Client: The target is Peptidase M54, with this sequence: MIRVVTLDPFDDKQLAKFNRTLYTAFGVGSEHSDSVEVPAGMSEPLDAEKLIDEVKGIRSYKDDKVLLLTTRKLKDRELPSGVAPTAGFARQGKDRAILTIAPHKDLESAFKAVSRHALHQLGHLWELHHCLDPRCSMYPPWTPSFAQGEAIFCTFCREKSEQKIRLAKS

The starting minibinder is: KNKGFLTKEVKELFSKLQDIVKKDPDDKESVIKQFRELSKDVKDPKSKAQVALILYMLEEEYESMVEYVLAQ

Backbone model:
């Protein structure tokens, strides 16, 4: 199951639409399961790696993927295109990812970009790697045009994701 | 069809990369060196960007890039 965990307030109707998008993409149940606080002593811009490791109070079962969702900025990262704002982070094959909707004010205005970044980061959790097809959500996200693309996978990545999800359940 | 997003020039380079990888997928440095040499004179901006991305994936994500290349 995908567990969307909010670190800041979000509109419930917008979260429901976002969860439906994740379900359509992965064929895995997705729900808003928790609202938790950023650990004491962390301030914006948030360190994505540190936050993934240190957030407490999340209820998840074996094989769940956790998607942390925040309105706050994440620290810049060094990318091939230079230092740039981070939209999200996930470690390959692990259980937790994080996304920000920044600089957008709410999930509705961020929906297209955040949906594509969600597929990208959750794809890494299910062991997908980068892809050369710019229509695919596994295309590297450091180009400005990435946020304008659709939240879909190419055939190769879609089939790989189905395989990885099936193997995780067995 | 699966590579329709690549320029004609980069499609040809990608095909040569597949051949290089099939010969010795375990020699990362040799694969990258050969591809850099084959692609060094690319001048079209779109093709240059695609070559740069391929080189990045070879350098930073070699094992997954080998899998991707051989599956195409």
């Amino acid at each position: 199951m995908i567990r969307v965990v909010t670190l800041d307030p979000f509109d419930d109707k917008q979260l429901a639409k976002f969860n439906r998008t994740l379900y359509t993409a992965f064929g895995v149940g997705s729900e808003h399961s928790d609202s938790v606080e950023v650990p004491a002593g962390m301030s914006e811009p948030l360190d994505a790696e540190k936050l993934i490791d240190e957030v407490k109070g999340i209820r998840s079962y074996k094989d769940d993927k956790v998607l942390l969702l925040t309105t706050r900025k994440l620290k810049d990262r060094e990318l091939p295109s230079g230092v740039a704002p981070t939209a999200g982070f996930a470690r390959q094959g692990k259980d937790r990812a994080i996304l920000t909707i920044a600089p957008h004010k709410d999930l509705e205005s961020a929906f297209k970009a955040v949906s594509r970044h969600a597929l990208h980061q959750l794809g890494h959790l299910w062991e997908l790697h980068h892809c050369l097809d710019p229509r695919c959500s596994m295309y590297p996200p450091w180009t400005p045009s990435f946020a304008q693309g659709e939240a879909i996978f190419c055939t190769f990545c879609r089939e790989k994701s189905e395989q990885k999800i099936r193997l995780a359940k067995s | 069809k699966n590579k329709g997003f690549l320029t004609k020039e980069v499609k040809e380079l990608f095909s040569k990369l597949q051949d290089i990888v099939k010969k010795d997928p375990d020699d990362k440095e040799s694969v990258i060196k050969q591809f850099r040499e084959l692609s060094k004179d690319v001048k079209d901006p779109k093709s240059k960007a695609q070559v740069a991305l391929i080189l990045y994936m070879l350098e930073e994500e070699y094992e997954s890039m080998v899998e991707y290349v051989l599956a195409q």

Consultant: All structures and binding effects here are predictions from computer-modelled interfaces, not measurements.

Client: The first round changes the binder by L53F+Y68N. What happens?

Consultant: L53, in helix 3, rests against the target's L132, Y139 and P140. Y68, in helix 4, touches target C131, L132 and F156 and hydrogen-bonds to the L132 backbone. Predicted affinity is much lower, so the starting design stays. F53 keeps the same partners, but N68 only grazes the target. Losing the tyrosine's ring and hydrogen bond probably hurts, though either change could contribute.

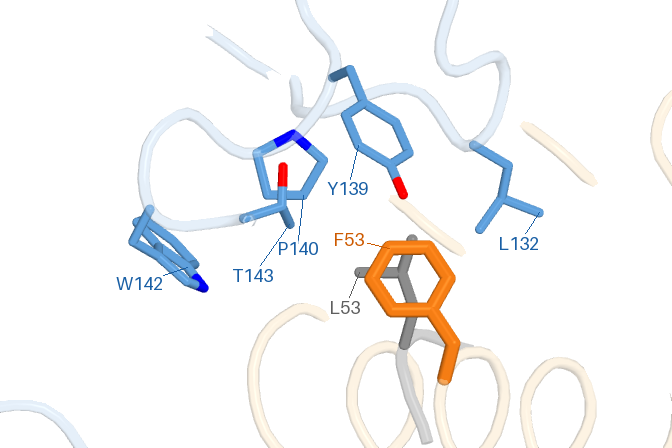
L53F is shown with the old side chain in gray, the new one in orange, and target residues including L132, Y139 and P140 in blue. In every panel, a dashed line is a polar contact in that particular model; the text counts only contacts that most of the models share.

Client: What about M57H, in helix 3?

Consultant: M57 lies against target H130, C131 and L132. With histidine, predicted affinity is lower, and the change is dropped. The neighbors are the same, so a rigid, polar ring may suit this partly greasy spot less well than flexible methionine.

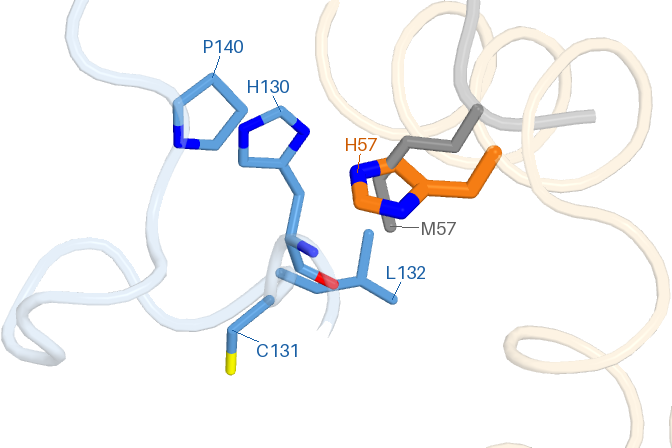
M57H is shown beside target H130, C131, L132 and P140.

Client: How does K1S+M57L fare?

Consultant: K1, in the binder's opening loop, has no stable contact with the target, while M57 meets target H130, C131 and L132. Predicted affinity is higher, making this the best design so far. S1 stays free, L57 touches H130, and binder M65 now reaches target L132. Compact, nonpolar leucine may let its neighbors settle better, but its effect can't be separated from that of K1S.

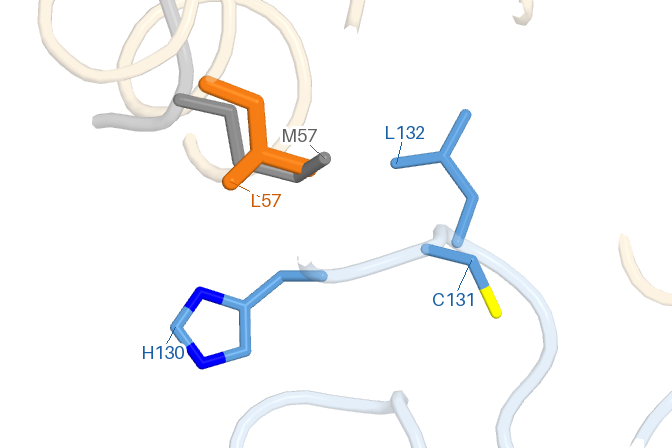
M57L appears with target H130, C131 and L132.

Client: Building on that, what does I54E+Y68N do?

Consultant: I54, in helix 3, touches target L132, and Y68 covers C131, L132 and F156. The pair gives much lower predicted affinity and is discarded. The binder can't be placed reliably, so there are no new contacts to describe. Plausibly, charged and polar side chains make poor cover for the hydrophobic L132.

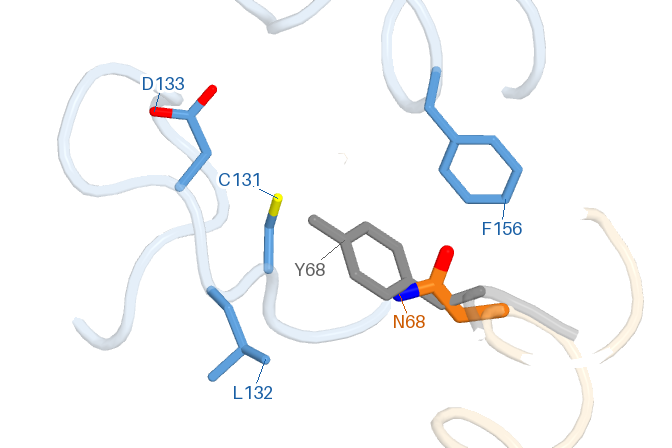
Y68N is drawn with target C131, L132, D133 and F156.

Client: And L53W?

Consultant: It replaces the leucine lying on target L132, Y139 and P140. Predicted affinity comes out lower, so leucine stays. Tryptophan hydrogen-bonds to Y139 and touches P140, W142 and T143, but leaves L132. Those new contacts apparently don't make up for the fit of the smaller side chain.

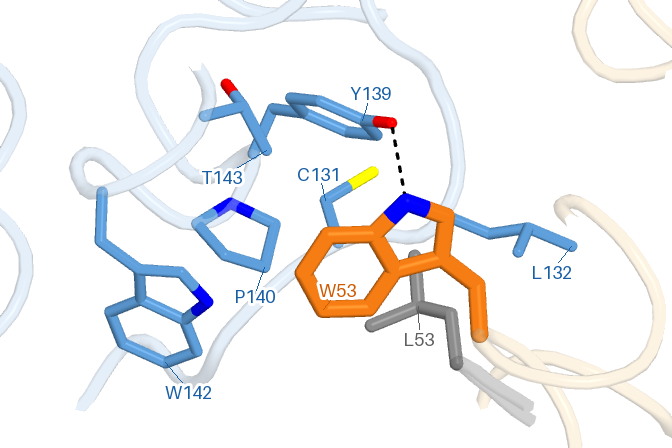
L53W is shown among target L132, Y139, P140, W142 and T143.

Client: What does L53F do by itself?

Consultant: Again the leucine starts on target L132, Y139 and P140. Predicted affinity is lower than for the best design so far, which stands. Phenylalanine retains those partners, but binder L57, S64 and M65 lose contacts with target H130, H129 and L132, respectively. The larger ring may nudge the rest of the interface out of place.

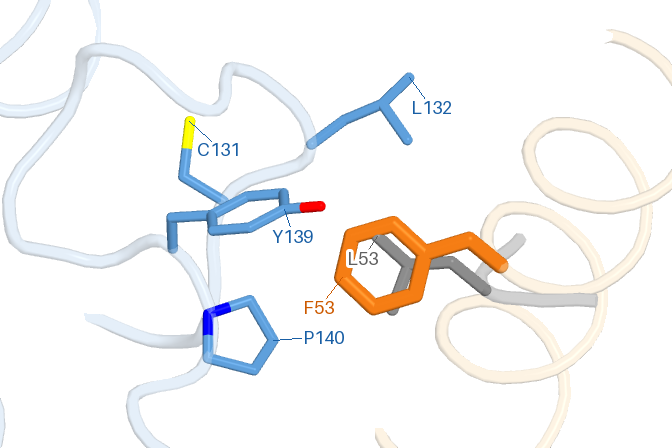
L53F appears beside target C131, L132, Y139 and P140.

Client: The next round is Y56L+L57N. How does it go?

Consultant: Both sit in helix 3, Y56 against target P80 and W142, and L57 against H130. Predicted affinity is much lower, and neither is kept. L56 holds only W142, N57 just brushes H130 and L132, and binder E61 no longer rests on H130. Both the lost ring and the added polarity could matter, the latter in keeping with M57H.

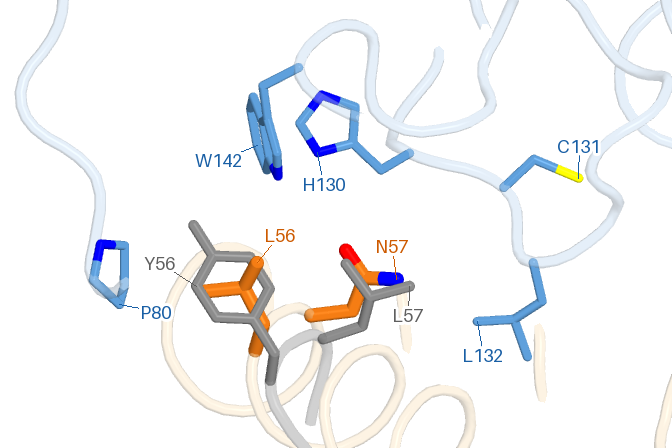
Y56L+L57N is shown with target P80, H130, C131, L132 and W142.

Client: What comes of L53R+E67K?

Consultant: L53 occupies the target's L132, Y139 and P140 patch. E67, in helix 4, touches target F156 and forms a salt bridge with K160. The result is much lower predicted affinity, so both are dropped. No dependable bound arrangement emerges. Arginine would bring charge to a nonpolar patch, and lysine would face the like-charged K160, so either could be responsible.

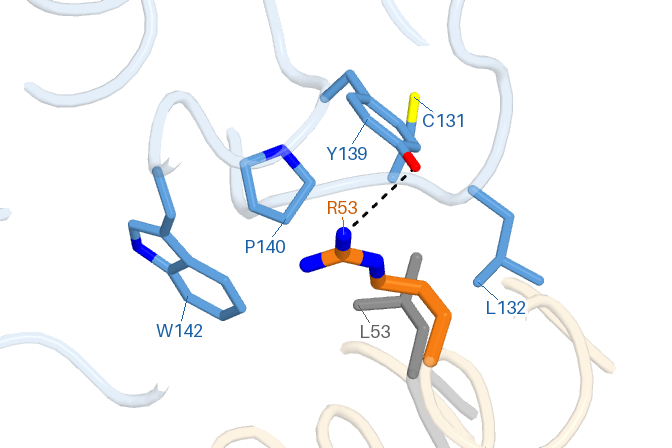
L53R is drawn with target L132, Y139, P140 and W142.

Client: How about L53I?

Consultant: This swaps the leucine on target L132, Y139 and P140 for its isomer. Predicted affinity is lower, and leucine remains. I53 misses P140, and binder E61 loses its contact with target H129. Isoleucine branches closer to the backbone, which suggests that shape matters here as well as hydrophobicity.

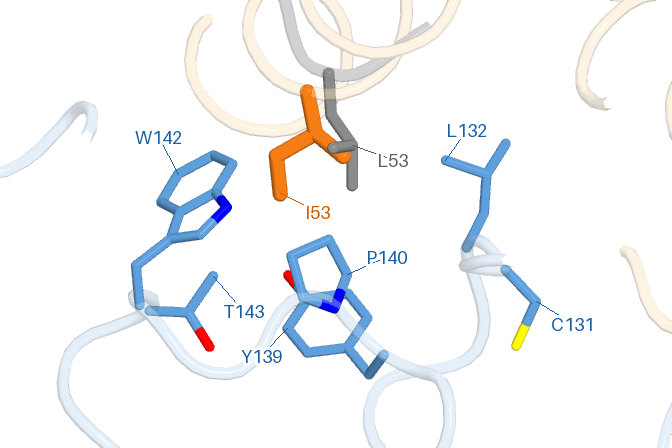
L53I appears with target residues including L132, Y139 and P140.

Client: And Y56V?

Consultant: Y56 leans on target P80 and W142. Valine gives lower predicted affinity and isn't adopted. It touches P80 but not W142, whereas the earlier leucine kept only W142. Tyrosine's broad ring seems able to span both.

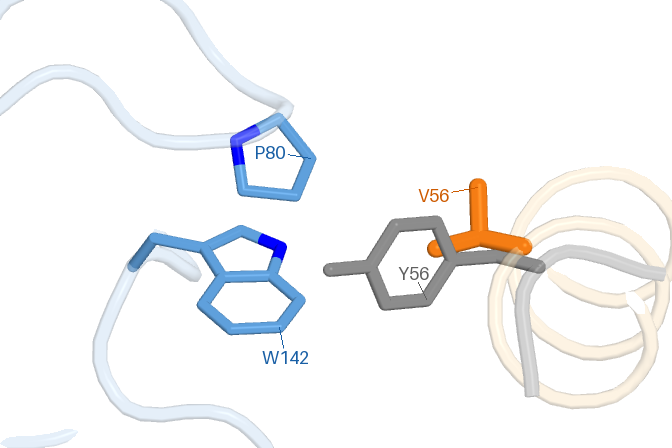
Y56V is shown beside target P80 and W142.

Client: What happens with K46E+M65F?

Consultant: K46, in helix 3, makes no lasting target contact, and M65, in helix 4, touches target L132. Together the changes give higher predicted affinity, and both join the best design so far. E46 remains off the interface, F65 lies on L132, and binder L6 now meets L132 too. The ring may help enclose that leucine, although a contribution from K46E can't be excluded.

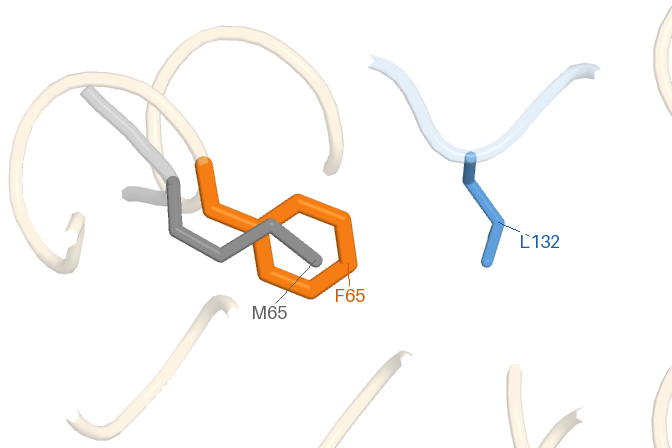
M65F is drawn next to target L132.

Client: What about K3L?

Consultant: K3 is in the opening loop, with no regular partner on the target. Predicted affinity is higher, so the change is carried forward. L3 has no regular partner either, and the contacts don't explain the gain.

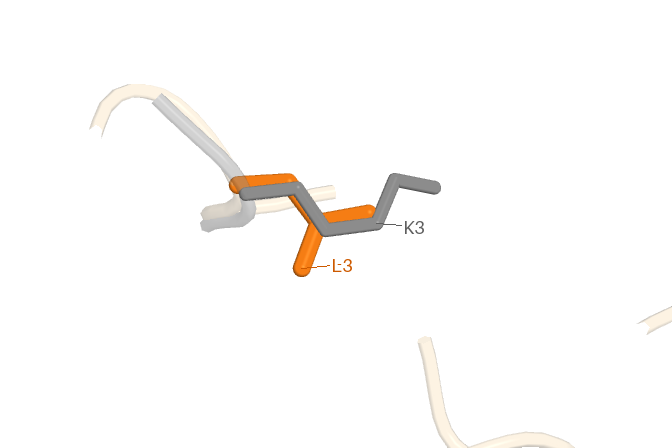
K3L is shown with no target residue near enough to draw.

Client: How does Q50M+S64W compare?

Consultant: Q50, in helix 3, skims target L132, and S64, in helix 4, touches H129. Predicted affinity is about the same, so neither is taken up. M50 has no consistent contact, while W64 spreads over target L128, H129, F156 and K160. Binder E61 gains a hydrogen bond to H129 but loses its packing against H130 and its bond to that residue's backbone. The gains and losses may cancel.

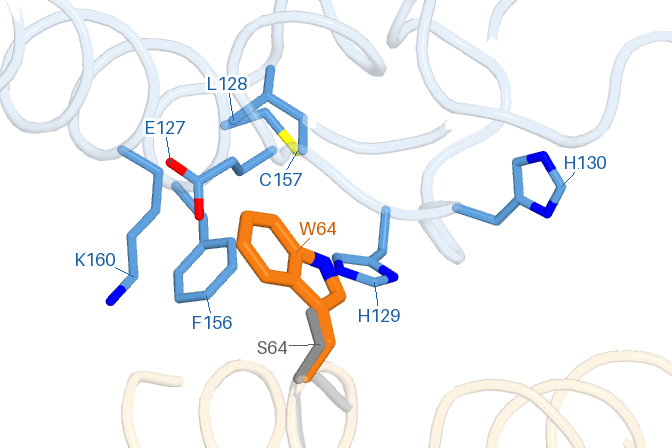
S64W appears among target residues including L128, H129, F156 and K160.

Client: And S30G+V31I?

Consultant: Both positions are in helix 2, and neither engages the target. Predicted affinity is essentially unchanged, and the best design so far stays as it is. The new residues also sit outside the interface, which probably explains why.

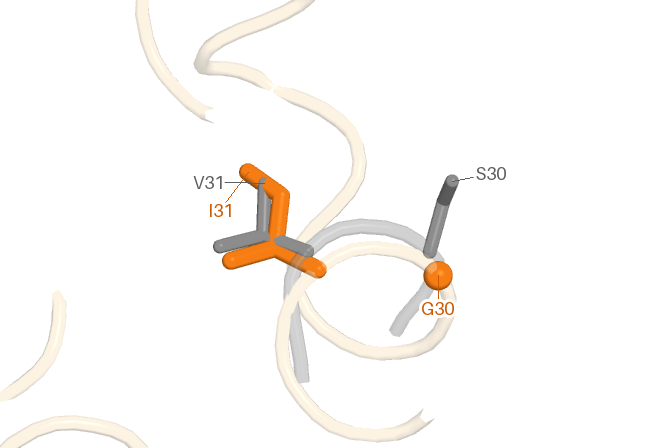
S30G+V31I is shown with no target residue close enough to include.

Client: What does L53W+E61S do?

Consultant: L53 sits on target L132, Y139 and P140. E61, in the loop before helix 4, touches target H129 and H130 and hydrogen-bonds to both the side chain and backbone of H130. This round has lower predicted affinity and is set aside. W53 keeps leucine's partners and adds W142, while S61 touches only H129. Serine is probably too short to reach H130, but tryptophan was unfavorable alone, so serine's share is uncertain.

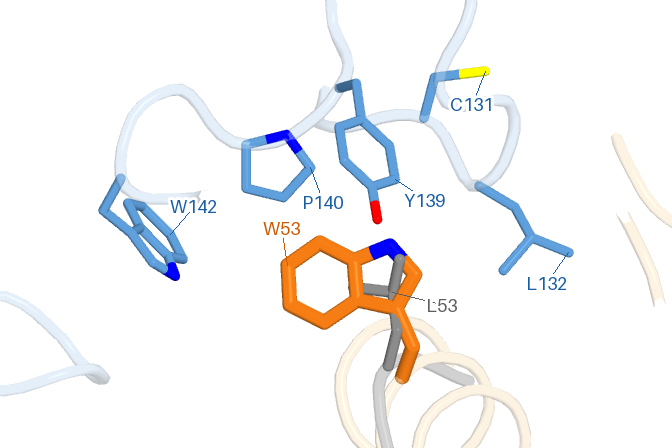
L53W is drawn with target L132, Y139, P140 and W142.

Client: What about R36K+S64A?

Consultant: R36, in helix 2, has no persistent target contact, and S64 rests on target H129. Predicted affinity stays about level, and the pair isn't kept. K36 remains uninvolved and A64 still touches H129, suggesting that the serine hydroxyl is dispensable.

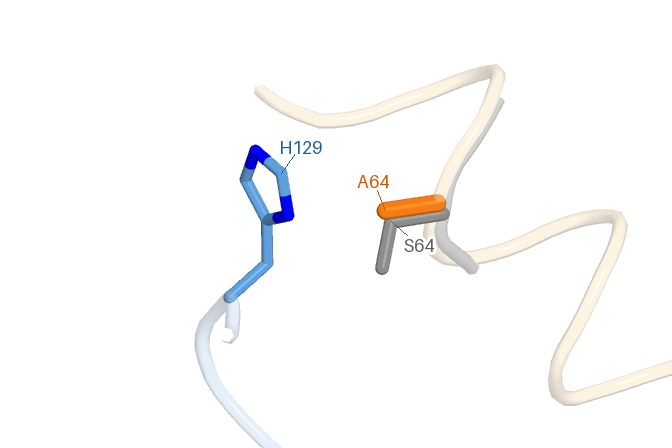
S64A appears beside target H129.

Client: Which design is best overall?

Consultant: The one carrying K1S+K3L+K46E+M57L+M65F. Its predicted affinity is much higher than the starting design's, and its interface is modelled with confidence. Its sequence is: SNLGFLTKEVKELFSKLQDIVKKDPDDKESVIKQFRELSKDVKDPESKAQVALILYLLEEEYESFVEYVLAQ

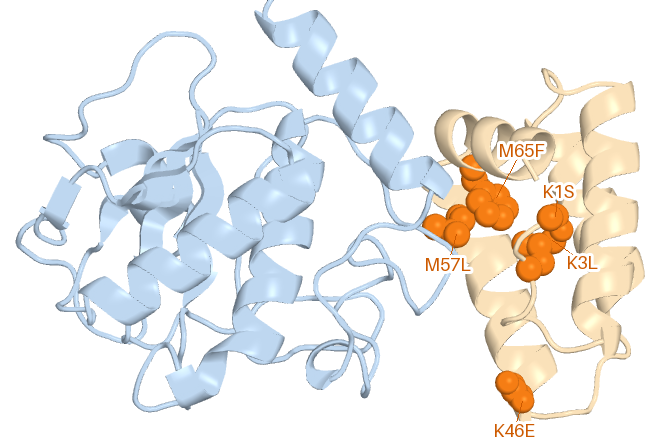
The whole final complex is shown with the target in pale blue, the binder in pale orange, and side chains that differ from the start as orange spheres.

Client: So what does this target want from a binder?

Consultant: The predictions favor a hydrophobic cradle around target L132, formed by binder F5, L6, F14, L53, I54, L57, F65 and Y68. Position 53 prefers leucine, which also meets target Y139 and P140, over isoleucine or larger aromatics. Position 56 favors tyrosine's ring across target P80 and W142. Leucine at 57 and phenylalanine at 65 look suitable, though each arrived with another change.

Around that core, the favored design keeps binder E61 hydrogen-bonded to target H130, binder E67 paired with target K160, and binder Y68 and A71 against target F156. The support for E61, E67 and Y68 comes from their contacts and from paired changes only. Position 64 appears to tolerate both small and large side chains.

The predictions argue against polar or charged residues at binder positions 53, 54 and 57, a small polar residue at 68, and a positive charge at 67, mostly on the evidence of paired changes. Added bulk also deserves caution, since touching more of the target doesn't by itself make predicted affinity higher.